Designing a minibinder for the competence protein TfoX

The target is the competence protein TfoX from Bacteroidota, or possibly one domain of it.

Target sequence: MEELSKLPNIGKTLAEKLVLIGIENASQLRNTGTENVFIRLKTVDKDACINMLCAIEGAILGIRWHDLEKVRKEELKAFFRMTNIS

Starting binder: SSRERRLLIKEIILMLESLERFIRESVKPDEENEEILKEIQDVMRKVLSGEIGKVVEEVKKIFEKVLRRVGEEERKAVKRFERIIIQAARELR

Backbone model:
């Protein structure tokens, strides 16, 4: 199974947070899914941001988050706004 | 495990609180919105007390009402919220 740190967009800090919430490898990340992982992150990291949400999606797809399809990026932004209503 | 259950509860509460704030911010209060908010609060109370038995059914009814009141832009995000909450509630049972 591929280590998280070998995926695009996932640096050491994000990888450590993912391990903290029980996501230890690429297979677990893909099986859990982007939005689900992000919600888990929010329970332990109040500062989880849109860039982190996009980074998770890109890592699952094996691409840089800048290369996300525009429609999908807009979906993630809408999801993020729902989680961050103040 | 106890830790896993605590995380699931925190996920559900976080998402339901976010939904409450969304409803309050996005639509002027009316009797239907006030009823939806009361239903959300009741579900949160049940989740926190461990009364999980009918939470899935109650969440589905809440989201049916919410989906009728949101615009196109929010519809997919709201459906994703519902799916995640229901999955977490099923894992708690």
């Amino acid at each position: 199974m591929e280590e998280l740190s070998k995926l695009p967009n996932i640096g050491k800090t994000l990888a450590e947070k993912l391990v903290l919430i029980g996501i230890e490898n690429a297979s677990q990340l893909r099986n859990t899914g982007t939005e689900n992982v992000f919600i888990r992150l929010k329970t332990v990291d109040k500062d989880a941001c849109i860039n982190m949400l996009c980074a998770i999606e890109g890592a699952i797809l094996g691409i840089r988050w800048h290369d996300l399809e525009k429609v999908r990026k807009e979906e993630l932004k809408a999801f993020f706004r729902m989680t961050n209503i103040s | 495990s106890s830790r896993e259950r605590r995380l699931l509860i925190k996920e559900i509460i976080l998402m339901l609180e976010s939904l409450e704030r969304f409803i309050r911010e996005s639509v002027k209060p009316d009797e239907e919105n006030e009823e939806i908010l009361k239903e959300i609060q009741d579900v949160m109370r049940k989740v926190l007390s461990g009364e999980i038995g009918k939470v899935v059914e109650e969440v589905k009814k809440i989201f049916e009402k919410v989906l009728r009141r949101v615009g196109e832009e929010e519809r997919k995000a709201v459906k994703r919220f519902e799916r995640i909450i229901i999955q977490a509630a099923r894992e708690l049972r």

Every structure and outcome here is computed, and none has been confirmed by experiment.

Round 1 makes E4R and M15L in the first helix of the starting binder. Glu4 has no lasting contact with the target, while Met15 rests against the target's Ile39. Is the binder predicted to bind better with these mutations?

Result: Yes, better, and this becomes the template for further mutations. Leu15 keeps the Ile39 contact, and Arg4 lies near the target's Arg40, which is also positive. Leucine may suit Ile39 because it is hydrophobic and less flexible than methionine, but neither mutation is tested alone.

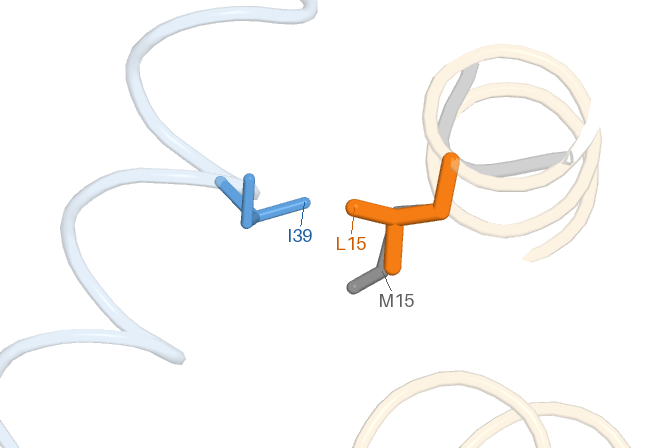
M15L beside the target's Ile39, with the old side chain gray, the new one orange and target residues blue. Dashes in these pictures mark polar contacts in a single prediction; the text goes by what most predictions agree on, which may be fewer bonds.

Round 2 makes F22L in the first helix, where Phe22 lies against the target's Met82 and Ile85. Could you say whether the binder is expected to attach better afterward?

Result: No, it is predicted to attach less well, so the template stays. Leu22 only grazes Met82 and loses Ile85. It seems too small to span both hydrophobic side chains.

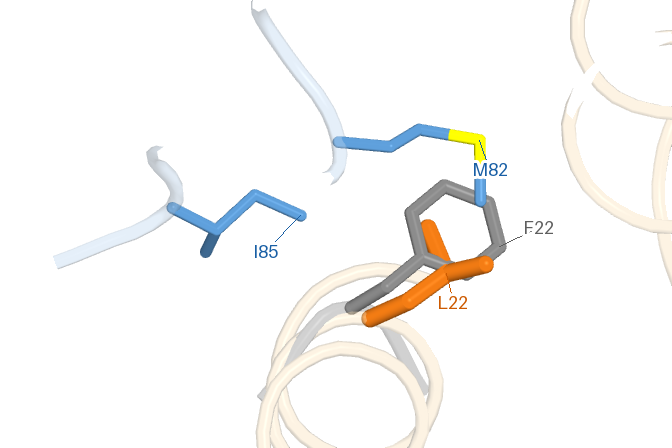
F22L with the target's Met82 and Ile85.

Round 3 pairs L14E with I84H. The binder's Leu14 touches the target's Lys42 and Thr43, and Ile84, in the fourth helix, touches the target's Glu35, Asn36 and Phe79. True or false: the pair weakens predicted binding.

Result: True, it becomes far weaker, and the pair is dropped. The model cannot place the binder reliably, so there are no new contacts to read. Swapping two hydrophobic side chains for polar ones may be costly, though either could be responsible.

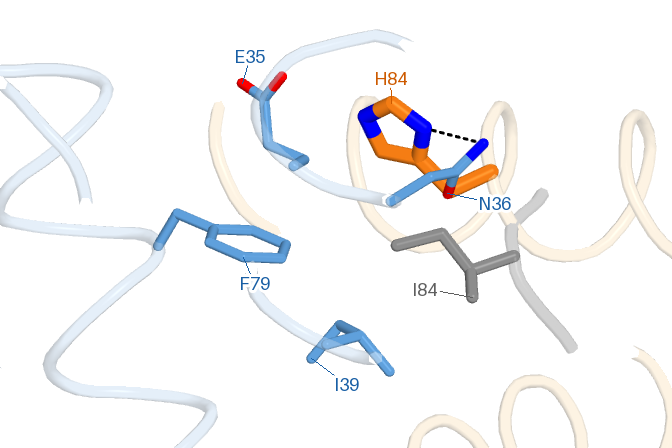
I84H with the target's Glu35, Asn36, Ile39 and Phe79.

Round 4 makes K76I in the fourth helix, where Lys76 forms a salt bridge with the target's Glu75. Hypothetically, would this make binding worse or better?

Result: Neither, in the prediction, and the template keeps lysine. Ile76 still touches Glu75 but cannot pair with its charge, while the binder's Glu73 gains a salt bridge to the target's Arg81. The lost bridge may be minor, or the new one may offset it.

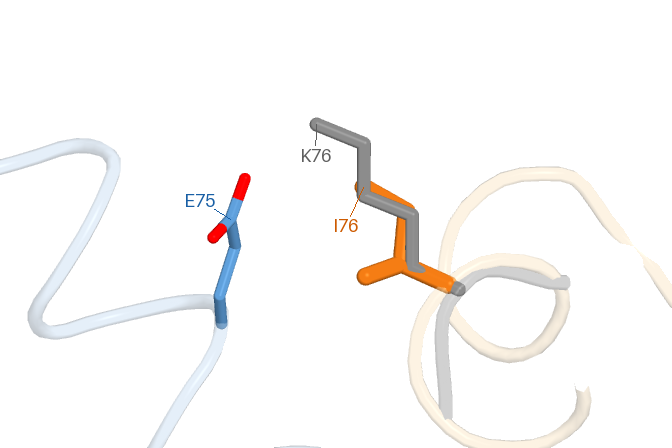
K76I beside the target's Glu75.

Round 5 combines R4A and I84Y. The binder's Arg4 is near the target's Arg40, and Ile84 sits against the target's Glu35, Asn36 and Phe79. Would you expect a better or a worse binder?

Result: A far worse binder is predicted, with no trustworthy placement on the target, and both mutations are discarded. Two rounds that put a ring at position 84 have now fared badly, which suggests limited room there, although each includes another mutation.

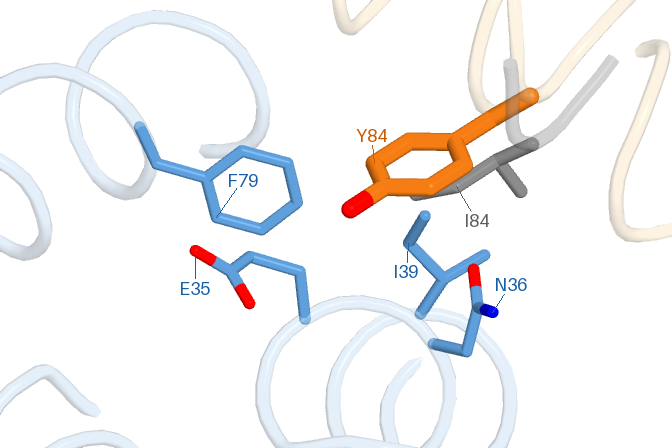
I84Y with the target's Glu35, Asn36, Ile39 and Phe79.

Round 6 makes F22Q, replacing the binder's ring that contacts the target's Met82 and Ile85. In your opinion, does this push predicted affinity up or down?

Result: Down, and Phe22 stays. Like leucine, glutamine merely brushes Met82 and misses Ile85. Since a hydrophobic and a polar replacement both fall short, the breadth of the ring probably matters.

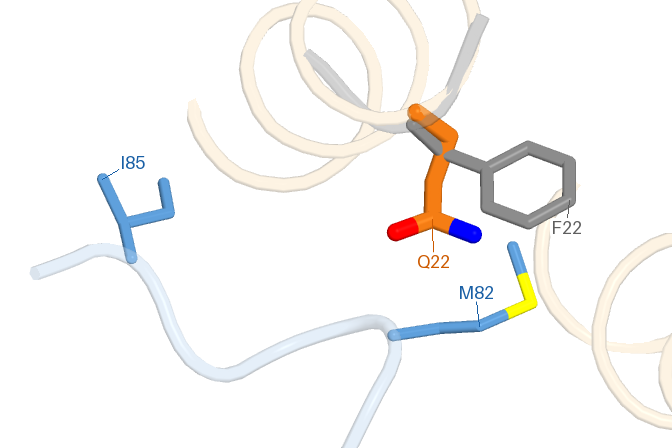
F22Q with the target's Met82 and Ile85.

Round 7 makes L14Y and F81V. The binder's Leu14 meets the target's Lys42 and Thr43, while Phe81, in the fourth helix, covers the target's Phe79, Met82 and Thr83. Does the modelled binder bind better with this pair?

Result: No, about the same, so the template is unchanged. Val81 retains only Phe79. Tyr14 keeps Lys42, loses Thr43 and reaches the target's Thr83 and Ile85, hydrogen bonding to the backbone of both. The binder's Leu15 and Ser18 also settle against Thr83. Gains on one helix may balance losses on the other.

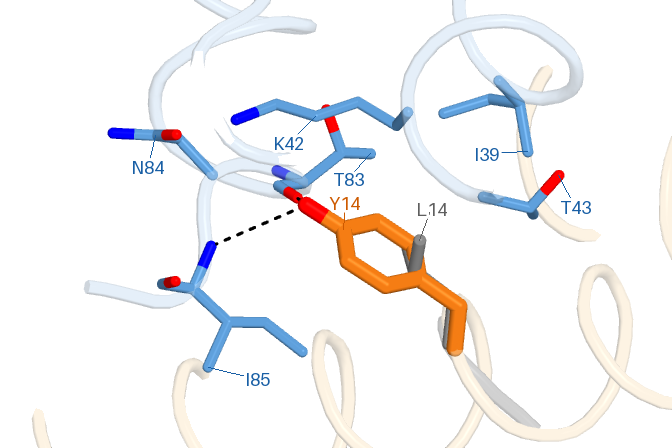
L14Y with the target's Ile39, Lys42, Thr43, Thr83, Asn84 and Ile85.

Round 8 makes S18G and F81G. The binder's Ser18, in the first helix, hydrogen bonds to the backbone of the target's Thr83, and Phe81 contacts the target's Phe79, Met82 and Thr83. Can you say whether the binder is expected to attach better than before?

Result: No, it is predicted to attach less well, and neither mutation is kept. Both glycines make only faint contact, the hydrogen bond goes, and the binder's Phe22 loses the target's Ile85. Removing two side chains probably leaves a gap, and glycine also tends to destabilize helices.

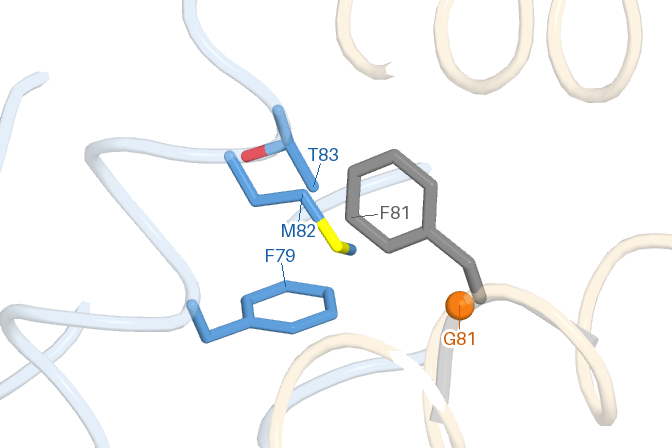
F81G with the target's Phe79, Met82 and Thr83.

Round 9 makes L14W alone, where the binder's leucine lies against the target's Lys42 and Thr43. True or false: this makes a weaker binder in the prediction.

Result: True, far weaker, and Leu14 remains. No dependable arrangement of the complex emerges. Tryptophan may be too bulky here. Tyrosine is tolerated in round 7, but it is smaller and comes with F81V, which may make room.

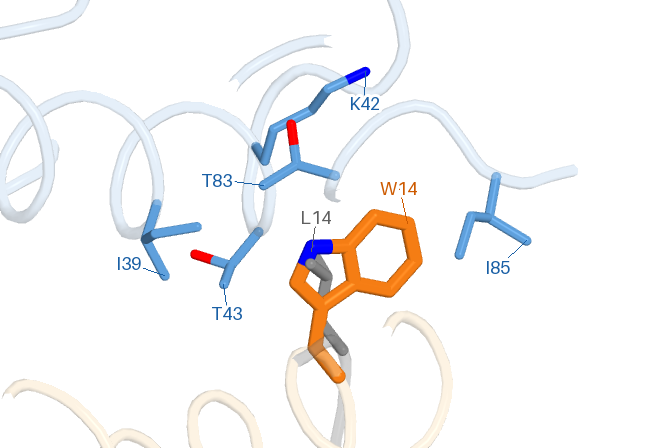
L14W with the target's Ile39, Lys42, Thr43, Thr83 and Ile85.

Round 10 makes R4M and E11L in the first helix. Arg4 is near the target's Arg40, and Glu11 forms a salt bridge with that arginine while touching the target's Ile39 and Thr43. Would these mutations make modelled binding worse or better?

Result: Worse, so the template stands. Met4 skims the target's Ile21, Gly22 and Arg40. Leu11 keeps Ile39 and Arg40 but loses Thr43 and the salt bridge, while the binder's Leu7 gains the target's Ile21 and Arg40. The lost bridge could contribute, but so could the loss of Arg4.

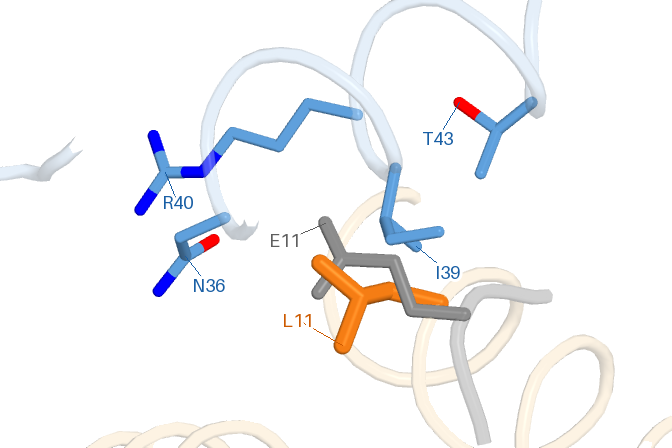
E11L with the target's Asn36, Ile39, Arg40 and Thr43.

Round 11 makes E74Y in the fourth helix, where Glu74 lies against the target's Met82. Could you assess whether this gives a better or a worse binder?

Result: A better binder is predicted, and it becomes the template. Tyr74 keeps Met82, adds the target's Ala78 and hydrogen bonds to the target's Arg81. An aromatic ring likely suits this nonpolar surface better than a carboxylate, while still offering arginine a polar partner.

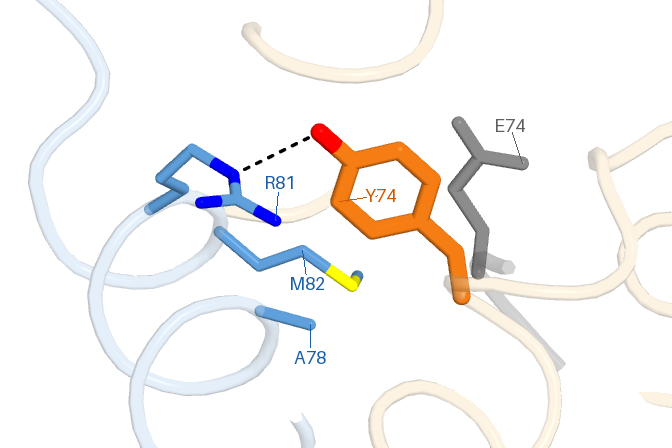
E74Y with the target's Ala78, Arg81 and Met82.

Round 12 makes R4W and S18T. In the new template, Arg4 remains near the target's Arg40, and Ser18 lightly touches the target's Met82 and Thr83. Do you think the pair moves predicted affinity up or down?

Result: Down, and the pair is set aside. Trp4 rests on Arg40 and Thr18 on Thr83, and the binder's Arg80 gains a salt bridge to the target's Glu35. However, the binder's Glu11, Leu14 and Ile84 lose close contact with the target's Arg40, Thr43 and Phe79, respectively. The added bulk may nudge the binder out of position.

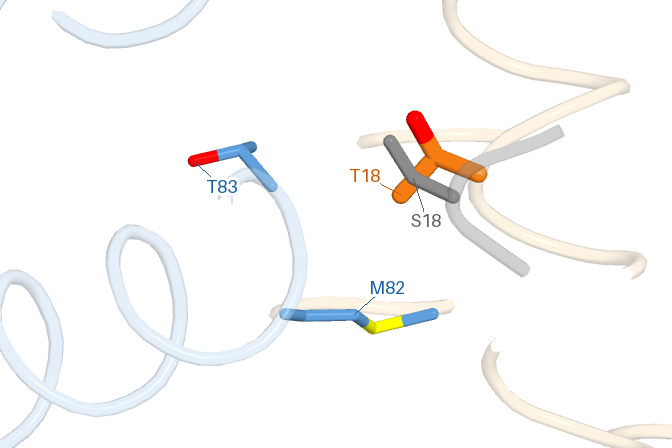
S18T with the target's Met82 and Thr83.

Round 13 makes L7M and E11M in the first helix. Leu7 now touches the target's Arg40 and Thr43, while Glu11 touches the target's Ile39 and forms a salt bridge with Arg40. Is the binder predicted to bind better with two methionines?

Result: Yes, better, and both enter the template. Met7 keeps Arg40 and trades Thr43 for the target's Ile21. Met11 lies against Ile39 and Arg40, and the binder's Arg80 gains a salt bridge to the target's Glu35. Flexible nonpolar chains may fit well along the hydrocarbon stem of Arg40. The credit cannot be divided, but the salt bridge at position 11 appears dispensable.

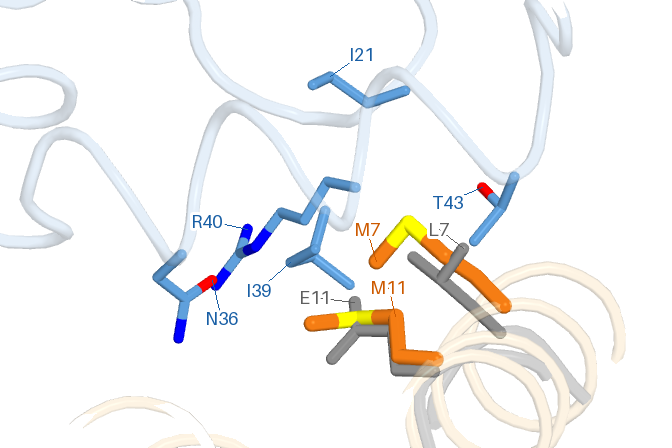
E11M and L7M with the target's Ile21, Asn36, Ile39, Arg40 and Thr43.

Round 14 makes R4K and M11R. The binder's Arg4 is near the target's Arg40, and Met11 contacts the target's Ile39 and Arg40. Would you say the binder is expected to attach better after these mutations?

Result: No, it is predicted to attach less well, and the template is retained. Lys4 finds no consistent partner. Arg11 keeps both contacts but brings a positive charge beside Arg40. The binder's Met7 loses the target's Ile21 and Arg40, and its Arg80 loses the bridge to the target's Glu35. Repulsion at position 11 is a plausible cause, though it is not tested alone.

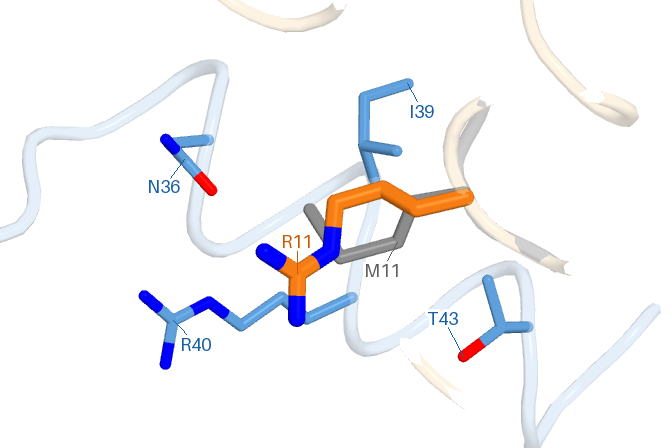
M11R with the target's Asn36, Ile39, Arg40 and Thr43.

Round 15 makes M11V and R80H. The binder's Met11 touches the target's Ile39 and Arg40. Arg80, in the fourth helix, lies against the target's Phe79 and forms a salt bridge with the target's Glu35. True or false: the pair weakens predicted binding.

Result: False; it hardly shifts, and the template stays. Val11 and His80 keep the same neighbors, with a hydrogen bond to Glu35 replacing the salt bridge. The binder's Glu91 also gains a salt bridge to Arg40. These similar contacts probably make up for those lost.

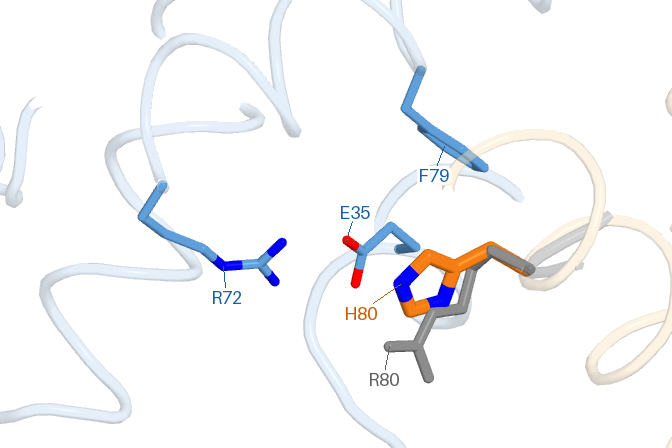
R80H with the target's Glu35, Arg72 and Phe79.

Round 16 makes E73A in the fourth helix, where Glu73 only brushes the target's Ala78. Hypothetically, would this make the binder worse or better?

Result: Neither, in the prediction, and the template keeps Glu73. Alanine makes the same faint contact, so this side chain probably contributes little.

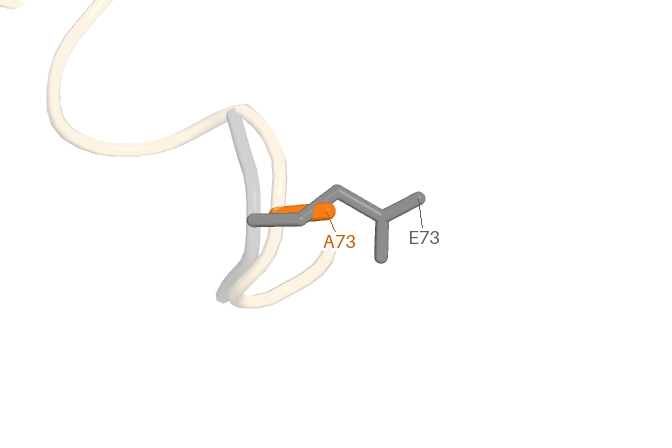
E73A, with no target residue near enough to be drawn.

The best design is the template from round 13, carrying E4R, L7M, E11M, M15L and E74Y. It is predicted to bind far better than the starting binder, and its interface is modelled with confidence.

Final binder: SSRRRRMLIKMIILLLESLERFIRESVKPDEENEEILKEIQDVMRKVLSGEIGKVVEEVKKIFEKVLRRVGEEYRKAVKRFERIIIQAARELR

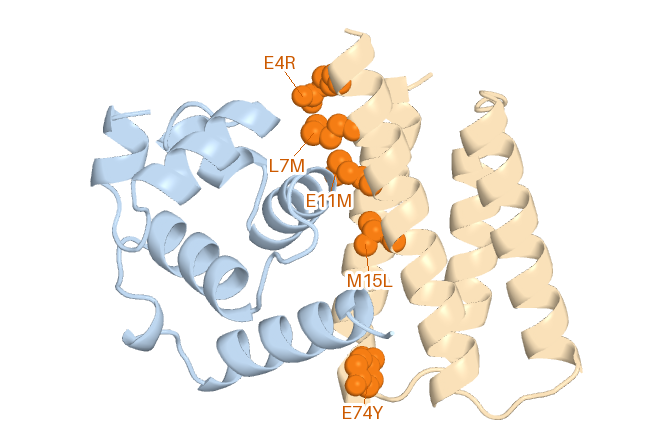
The whole final complex, with the target pale blue, the binder pale orange and side chains that differ from the start as orange spheres.

The predictions favor a binder that covers two largely nonpolar areas of the target. Around the target's Met82, the clearest preferences are for aromatic rings: the binder's Phe22 spans Met82 and Ile85, and its Tyr74 covers Ala78 and Met82 while hydrogen bonding to Arg81. The binder's Phe81 covers the target's Phe79, Met82 and Thr83, and shrinking it is tolerated only in the round that also adds Tyr14.

Around the target's Ile21, Ile39, Arg40 and Lys42, the predictions favor medium-sized hydrophobic side chains, namely the binder's Met7, Met11, Leu14 and Leu15. Between the two areas, they favor keeping Ile84 on the binder, with arginine or histidine at position 80 as a partner for the target's Glu35. The charges at binder positions 73 and 76 seem to matter little.

The clearest things to avoid in the binder are leucine or glutamine at position 22 and tryptophan at 14. Paired mutations also argue, less firmly, against rings at 84, glutamate at 14, glycines at 18 and 81, and a positive charge at 11. Every round that replaces Arg4 is predicted to bind worse, but each includes a second mutation, and the contacts do not explain why arginine would help.